# Reading a minibinder's interface with a DUF1657 protein

The starting design is an 84-residue minibinder that lays its second and third helices against a helical target, a DUF1657 domain-containing protein from Bacillaceae.

Starting design: NLEEALEERKEIVEEAEEKLEEAEALAEEFPGSSALRHFVTFARLLVLELKNAPLGMVRGTAAIFRAFIANLETVYNNLKIEHQ

Target: MTVFANVQGTLANMKAIQAELSRYAQVSTDEKAKAIFHDCMIETIDIIDELQQRIEFMKAEELQYRKS

Predicted complex (target, then binder):
């Protein structure tokens, strides 16, 4: 499995994890637990952004090799 | 069944703390990686949540933690390949 494919898979997994954290934050009645789930959700935003930037870098690198 | 749930949380937390230490060590191999830093921060937050969550949510939170650690390890291994 290529590095590019691994990054794409990890991105999809992180989006799924973010959705689960959002559900847990919604159903929790404990305010401390809700705050921690929210902080986890915020951190997934940063992770997803980093993975997306890496995917765009790999696409740009491949396009550079295809230049005329 | 309360005593069983509390003991299960204790076991889950102990395993998660071991995995967190391992994840921190992996991240130290690439200290310039912001991705790994975010993964470690997330893992620390999930360990804290395992300690504080209502007992009915502990198993679900642990499943999220384990899935997250697997993905952290994938990121680490990709960085290893790229830096060799």
């Amino acid at each position: 499995m290529t590095v590019f494919a691994n990054v794409q898979g990890t991105l999809a997994n992180m989006k799924a994890i973010q959705a689960e954290l959002s559900r847990y934050a919604q159903v929790s009645t404990d305010e401390k637990a809700k705050a921690i789930f929210h902080d986890c959700m915020i951190e997934t935003i940063d992770i997803i952004d980093e993975l997306q930037q890496r995917i765009e870098f790999m696409k740009a690198e491949e396009l550079q090799y295809r230049k005329s | 069944n309360l005593e069983e749930a509390l003991e299960e949380r204790k076991e889950i937390v102990e395993e998660a703390e071991e995995k967190l230490e391992e994840a921190e060590a992996l991240a130290e191999e690439f200290p310039g990686s912001s991705a790994l830093r975010h993964f470690v921060t997330f893992a620390r937050l999930l360990v804290l949540e395992l300690k504080n969550a209502p007992l009915g949510m502990v198993r679900g939170t642990a499943a999220i933690f384990r899935a997250f650690i697997a993905n952290l390890e994938t990121v680490y291994n990709n960085l290893k390949i790229e830096h060799q």

In the middle of the interface, binder Phe42, Leu45, Ile64 and Phe68 cover a largely nonpolar surface that includes target Met14, Leu21, Cys40 and Ile47. Alongside, binder Ser34 and His38 hydrogen-bond to target Glu50 and Glu43, respectively.

All structures and outcomes here are computed predictions, and none comes from an experiment. Each step makes one replacement in the binder and compares it with the baseline, the best design so far.

## Leu45Asn

Q: Leu45, on helix 2, rests against target Asp39 and Cys40. What happens with asparagine?

A: The variant ranks worse and cannot be placed reliably on the target. A polar amide probably covers this patch less well than leucine.

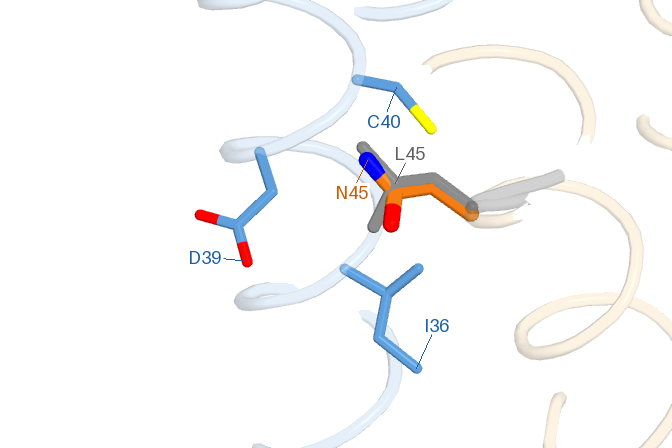
Leu45Asn overlaid on the baseline pose, with the old side chain gray, the new one orange, and target Ile36, Asp39 and Cys40 blue. These views use one predicted model apiece and draw its polar contacts as dashes; the text goes by what most predictions agree on, which may be fewer bonds.

## Pro54Ile

Q: Pro54, in the loop between helices 2 and 3, touches target Asp30. How does isoleucine fare?

A: Predicted affinity falls, and the binding mode is uncertain. Proline restricts the backbone, so its loss may loosen the turn that aligns the helices.

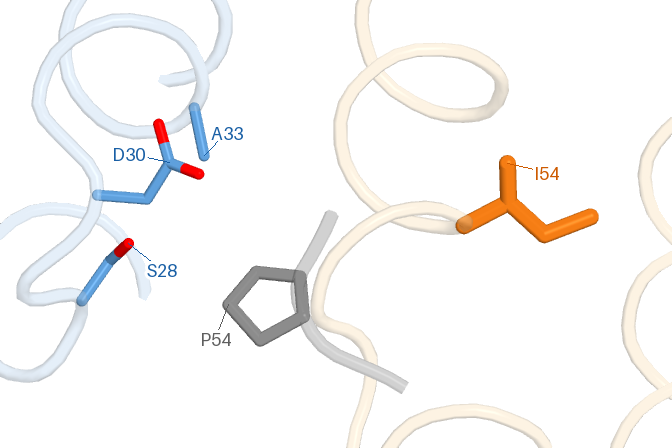
Pro54Ile overlaid on the baseline pose, near target Ser28, Asp30 and Ala33.

## His38Arg

Q: His38, on helix 2, hydrogen-bonds to target Glu43 and meets Asp46, Ile47 and Glu50. What does arginine do here?

A: Predicted binding is reduced, with no dependable structure to inspect. A positive charge is apparently not enough for this acidic patch, where shape may also matter.

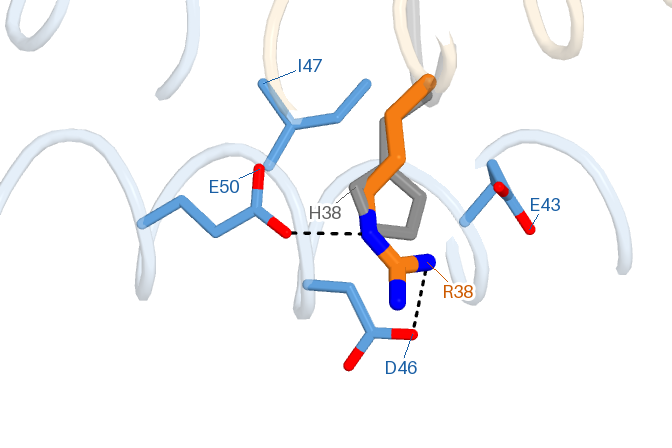
His38Arg beside target Glu43, Asp46, Ile47 and Glu50.

## His38Asn

Q: And if the same histidine, among the same target acids, becomes asparagine?

A: This also ranks worse and leaves the placement unresolved. Both substitutes can donate hydrogen bonds, which suggests that the fit of the histidine ring contributes.

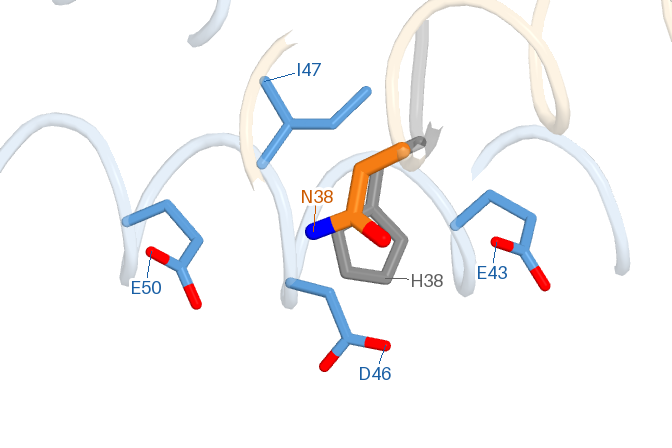
His38Asn beside target Glu43, Asp46, Ile47 and Glu50.

## Phe68Arg

Q: Phe68, on helix 3, lies against target Met14 and Ile47. What follows from putting arginine there?

A: The replacement is predicted to destabilize the complex, and no trustworthy arrangement emerges. Burying a charge among nonpolar side chains is the likely cost.

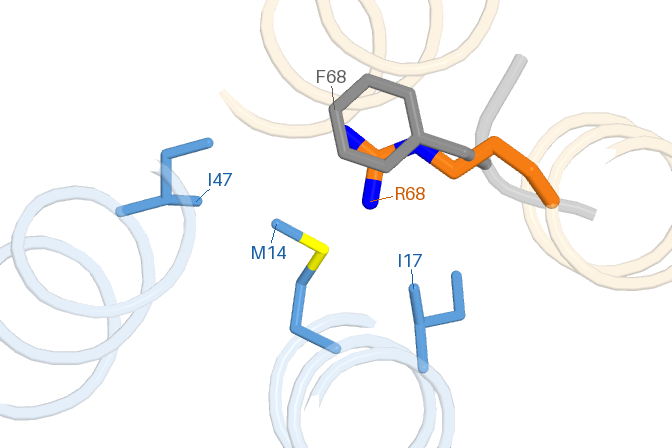
Phe68Arg with target Met14, Ile17 and Ile47.

## Glu49Ala

Q: Glu49, on helix 2, contacts target Ala33, Ile36 and Phe37. What if it becomes alanine?

A: Predicted affinity rises sharply, and this becomes the baseline. Ala49 keeps only target Phe37, which binder Ala53 now also reaches. Farther off, binder Phe42 picks up target Met14, while His38 and Phe39 of the binder lose some packing. Taking a carboxylate out of a hydrophobic patch plausibly spares the cost of stripping away its water.

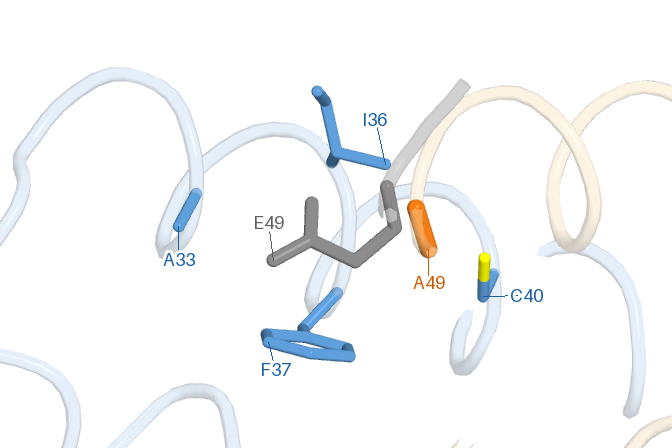
Glu49Ala facing target Ala33, Ile36, Phe37 and Cys40.

## Ala35Arg

Q: Ala35, on helix 2, just grazes target Glu50. How does arginine compare?

A: It ranks worse. Arg35 lies against target Glu50 but also Arg54, and binder His38 loses target Asp46. Repulsion between the arginines may outweigh any attraction to the glutamate.

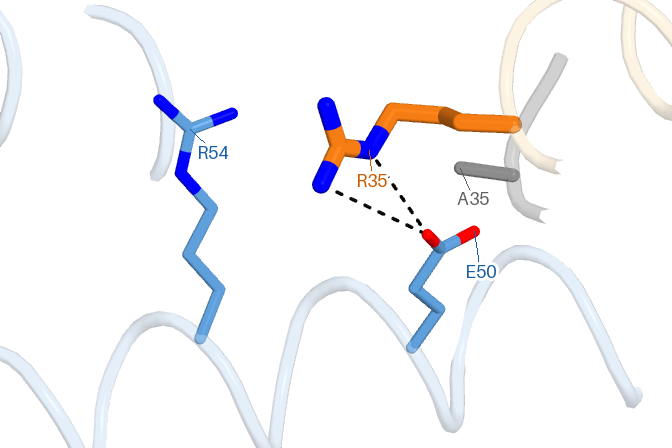
Ala35Arg near target Glu50 and Arg54.

## Ala35Thr

Q: What about threonine in place of that alanine, at the fringe of target Glu50?

A: Predicted binding is essentially unchanged, so alanine stays. Thr35 forms hydrogen bonds to target Glu50, including through the backbone, but these may merely replace bonds to water.

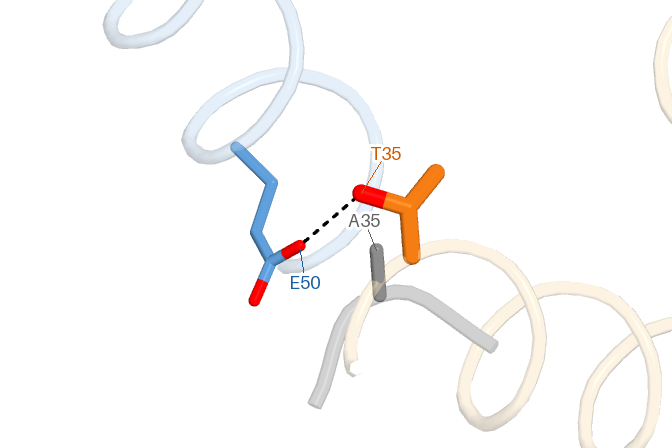
Ala35Thr next to target Glu50.

## Phe68Trp

Q: Binder Phe68 still meets target Met14 and Ile47. What is the effect of tryptophan?

A: Predicted affinity falls steeply. Trp68 keeps both partners, but packing shifts elsewhere: target Met14 trades binder Phe42 for Phe39, and binder Ile64 loses target Ile17. The larger ring seems to disturb its neighbours' fit.

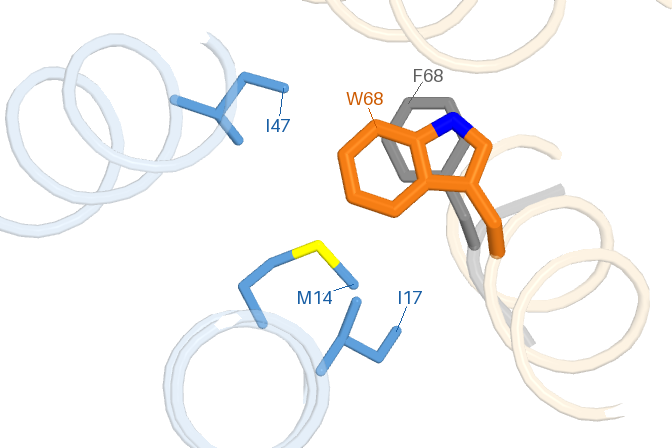
Phe68Trp against target Met14, Ile17 and Ile47.

## Asn78Tyr

Q: Asn78, late in helix 3, touches target Val3 in the baseline. What does tyrosine change?

A: Predicted binding is improved, and Tyr78 is carried forward with Ala49. It contacts target Val3, Val7, Arg54 and Met58, with a backbone hydrogen bond to Arg54. The ring probably covers nonpolar surface beyond asparagine's reach.

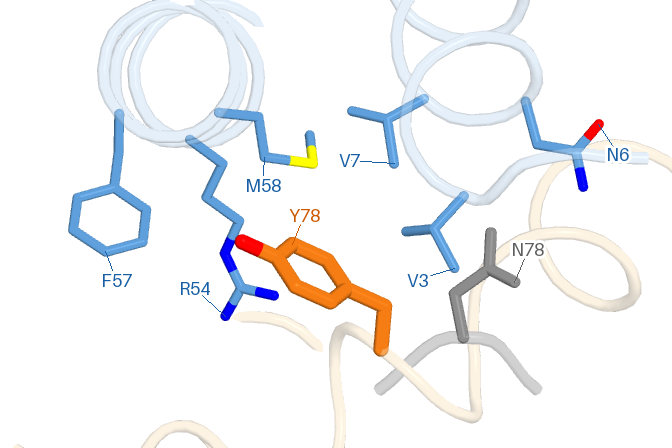
Asn78Tyr among target Val3, Asn6, Val7, Arg54, Phe57 and Met58.

## Ala53Met

Q: Ala53, in the binder's loop, sits against target Phe37. How does methionine fare?

A: The variant ranks far worse. Met53 finds no new partner, and binder Asn52 loses its hydrogen bond and packing with target Lys32. The added bulk may push this end of the binder out of position.

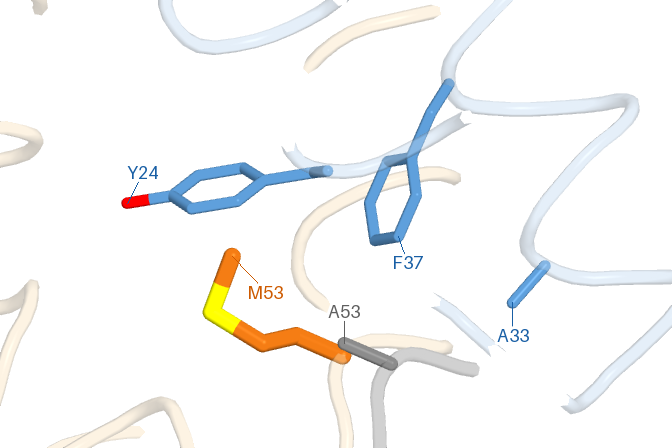
Ala53Met near target Tyr24, Ala33 and Phe37.

## Phe42Leu

Q: Phe42, on helix 2, spans target Met14, Ile17, Leu21, Cys40, Glu43, Thr44 and Ile47. What happens with leucine?

A: The replacement is predicted to stabilize the complex and joins the baseline. Leu42 retains only target Cys40, Glu43 and Ile47, and some packing elsewhere is lost. However, binder Leu46, Pro54 and Thr61 now reach target Cys40, Asp30 and Phe37, respectively. A smaller hydrophobic residue may let the helices seat more comfortably, even though it touches less itself.

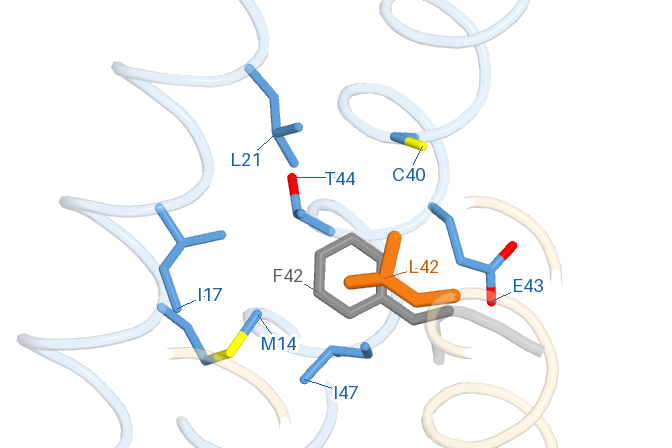
Phe42Leu amid target Met14, Ile17, Leu21, Cys40, Glu43, Thr44 and Ile47.

## Ala35Thr alongside Leu42 and Tyr78

Q: Binder Ala35 now rests against target Glu50. What does threonine do in this setting?

A: The ranking is about level, and alanine again remains. The hydrogen bonds to target Glu50 reappear, with contacts gained and lost elsewhere. As before, competition from water may cancel their benefit.

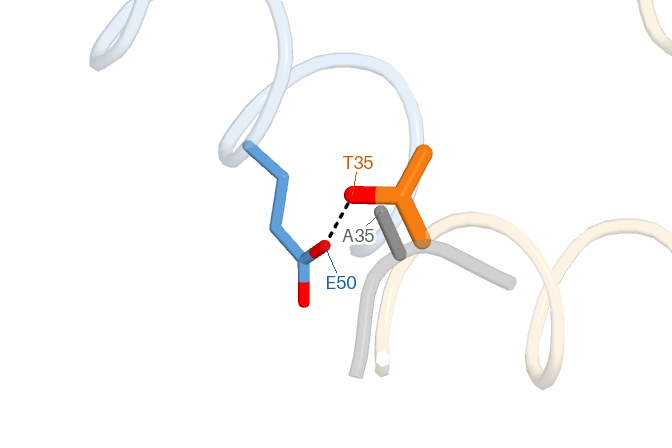
Ala35Thr beside target Glu50.

## Leu46His

Q: Leu46, on helix 2, contacts target Cys40. What if histidine takes its place?

A: Predicted binding is greatly reduced. His46 only brushes target Leu21 and Cys40, and binder Phe68 loses target Ile47. A flat, polar ring probably suits this nonpolar space poorly.

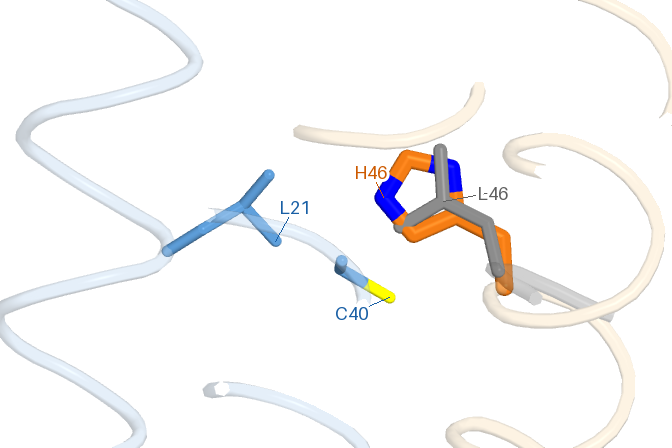
Leu46His with target Leu21 and Cys40.

## Phe68Tyr

Q: Tyrosine adds a hydroxyl to binder Phe68, which lies on target Met14 and Ile47. How does it rank?

A: It ranks worse, although Tyr68 keeps those contacts and adds target Ile17. The hydroxyl may be buried without a partner. Together with arginine and tryptophan, this points to a site sensitive to both polarity and size.

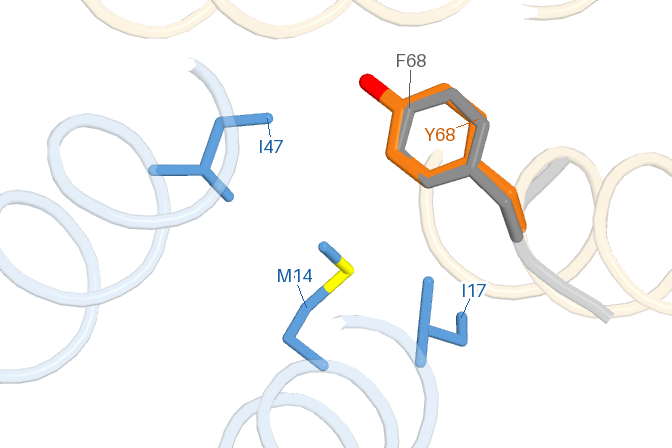
Phe68Tyr facing target Met14, Ile17 and Ile47.

## Thr61Trp

Q: Thr61, on helix 3, touches target Phe37. What comes of tryptophan here?

A: Predicted affinity falls by a large margin. Trp61 reaches target Leu21 and Tyr24 as well as Phe37, but binder Asn52 loses its hydrogen bond to target Lys32, and binder Pro54 leaves target Asp30. The indole may act as a wedge.

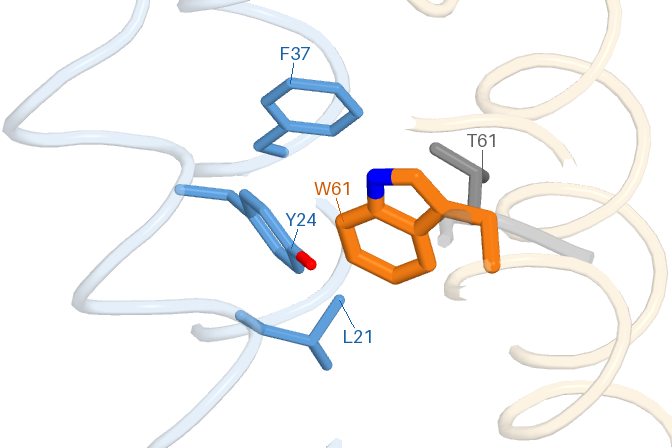
Thr61Trp among target Leu21, Tyr24 and Phe37.

## Asn71Tyr

Q: Asn71, on helix 3, hydrogen-bonds to target Thr10 and Asn13. How does tyrosine compare?

A: It is predicted to destabilize the complex strongly. Tyr71 contacts target Thr10, Asn13 and Ile17 and still bonds to Asn13, but the bond to Thr10 is gone, as are some distant contacts. The compact amide likely fits this polar spot in a way the long ring cannot.

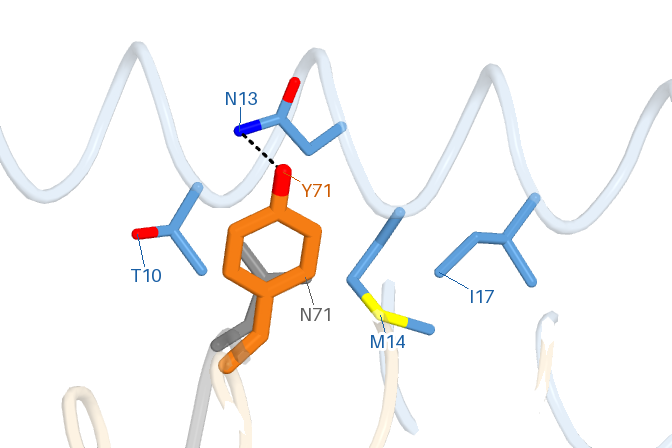
Asn71Tyr near target Thr10, Asn13, Met14 and Ile17.

## What this target wants

The best design overall carries Glu49Ala, Asn78Tyr and Phe42Leu. It ranks far better than the start, and its interface is predicted with confidence.

Final design: NLEEALEERKEIVEEAEEKLEEAEALAEEFPGSSALRHFVTLARLLVLALKNAPLGMVRGTAAIFRAFIANLETVYNYLKIEHQ

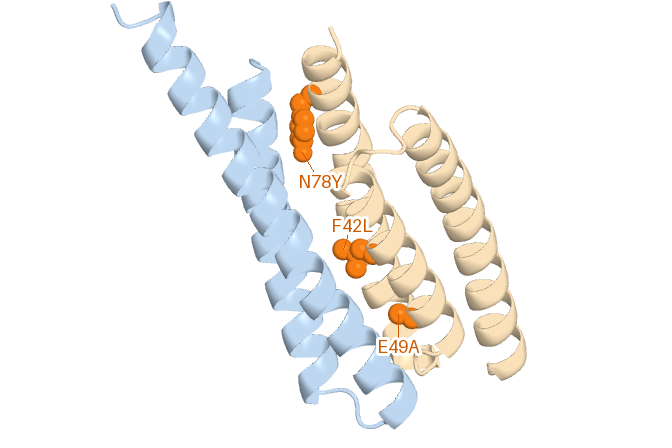
The whole final complex, with the target pale blue, the binder pale orange, and the changed side chains Leu42, Ala49 and Tyr78 as orange spheres.

The predictions favor a hydrophobic centre of moderate bulk: binder leucines at 42, 45 and 46 around target Cys40, and phenylalanine at 68 against target Met14 and Ile47. The largest gain comes from alanine in place of glutamate at binder position 49, facing target Phe37. A larger residue is favored at 78, where tyrosine meets target Val7 and Arg54 in the final complex.

Around this centre, they favor keeping binder His38 by target Glu43, Asn71 by target Thr10 and Asn13, and Pro54 in the binder's loop. Binder Met57 and Ile64 also cover target Tyr24, though no step tests them.

In the binder, the predictions argue against polar or charged replacements at 45, 46 and 68, extra bulk at 53, 61, 68 and 71, and arginine at 35 or 38. Added contacts or hydrogen bonds alone do not ensure higher predicted affinity, so each side chain is best judged by how the whole interface fits around it.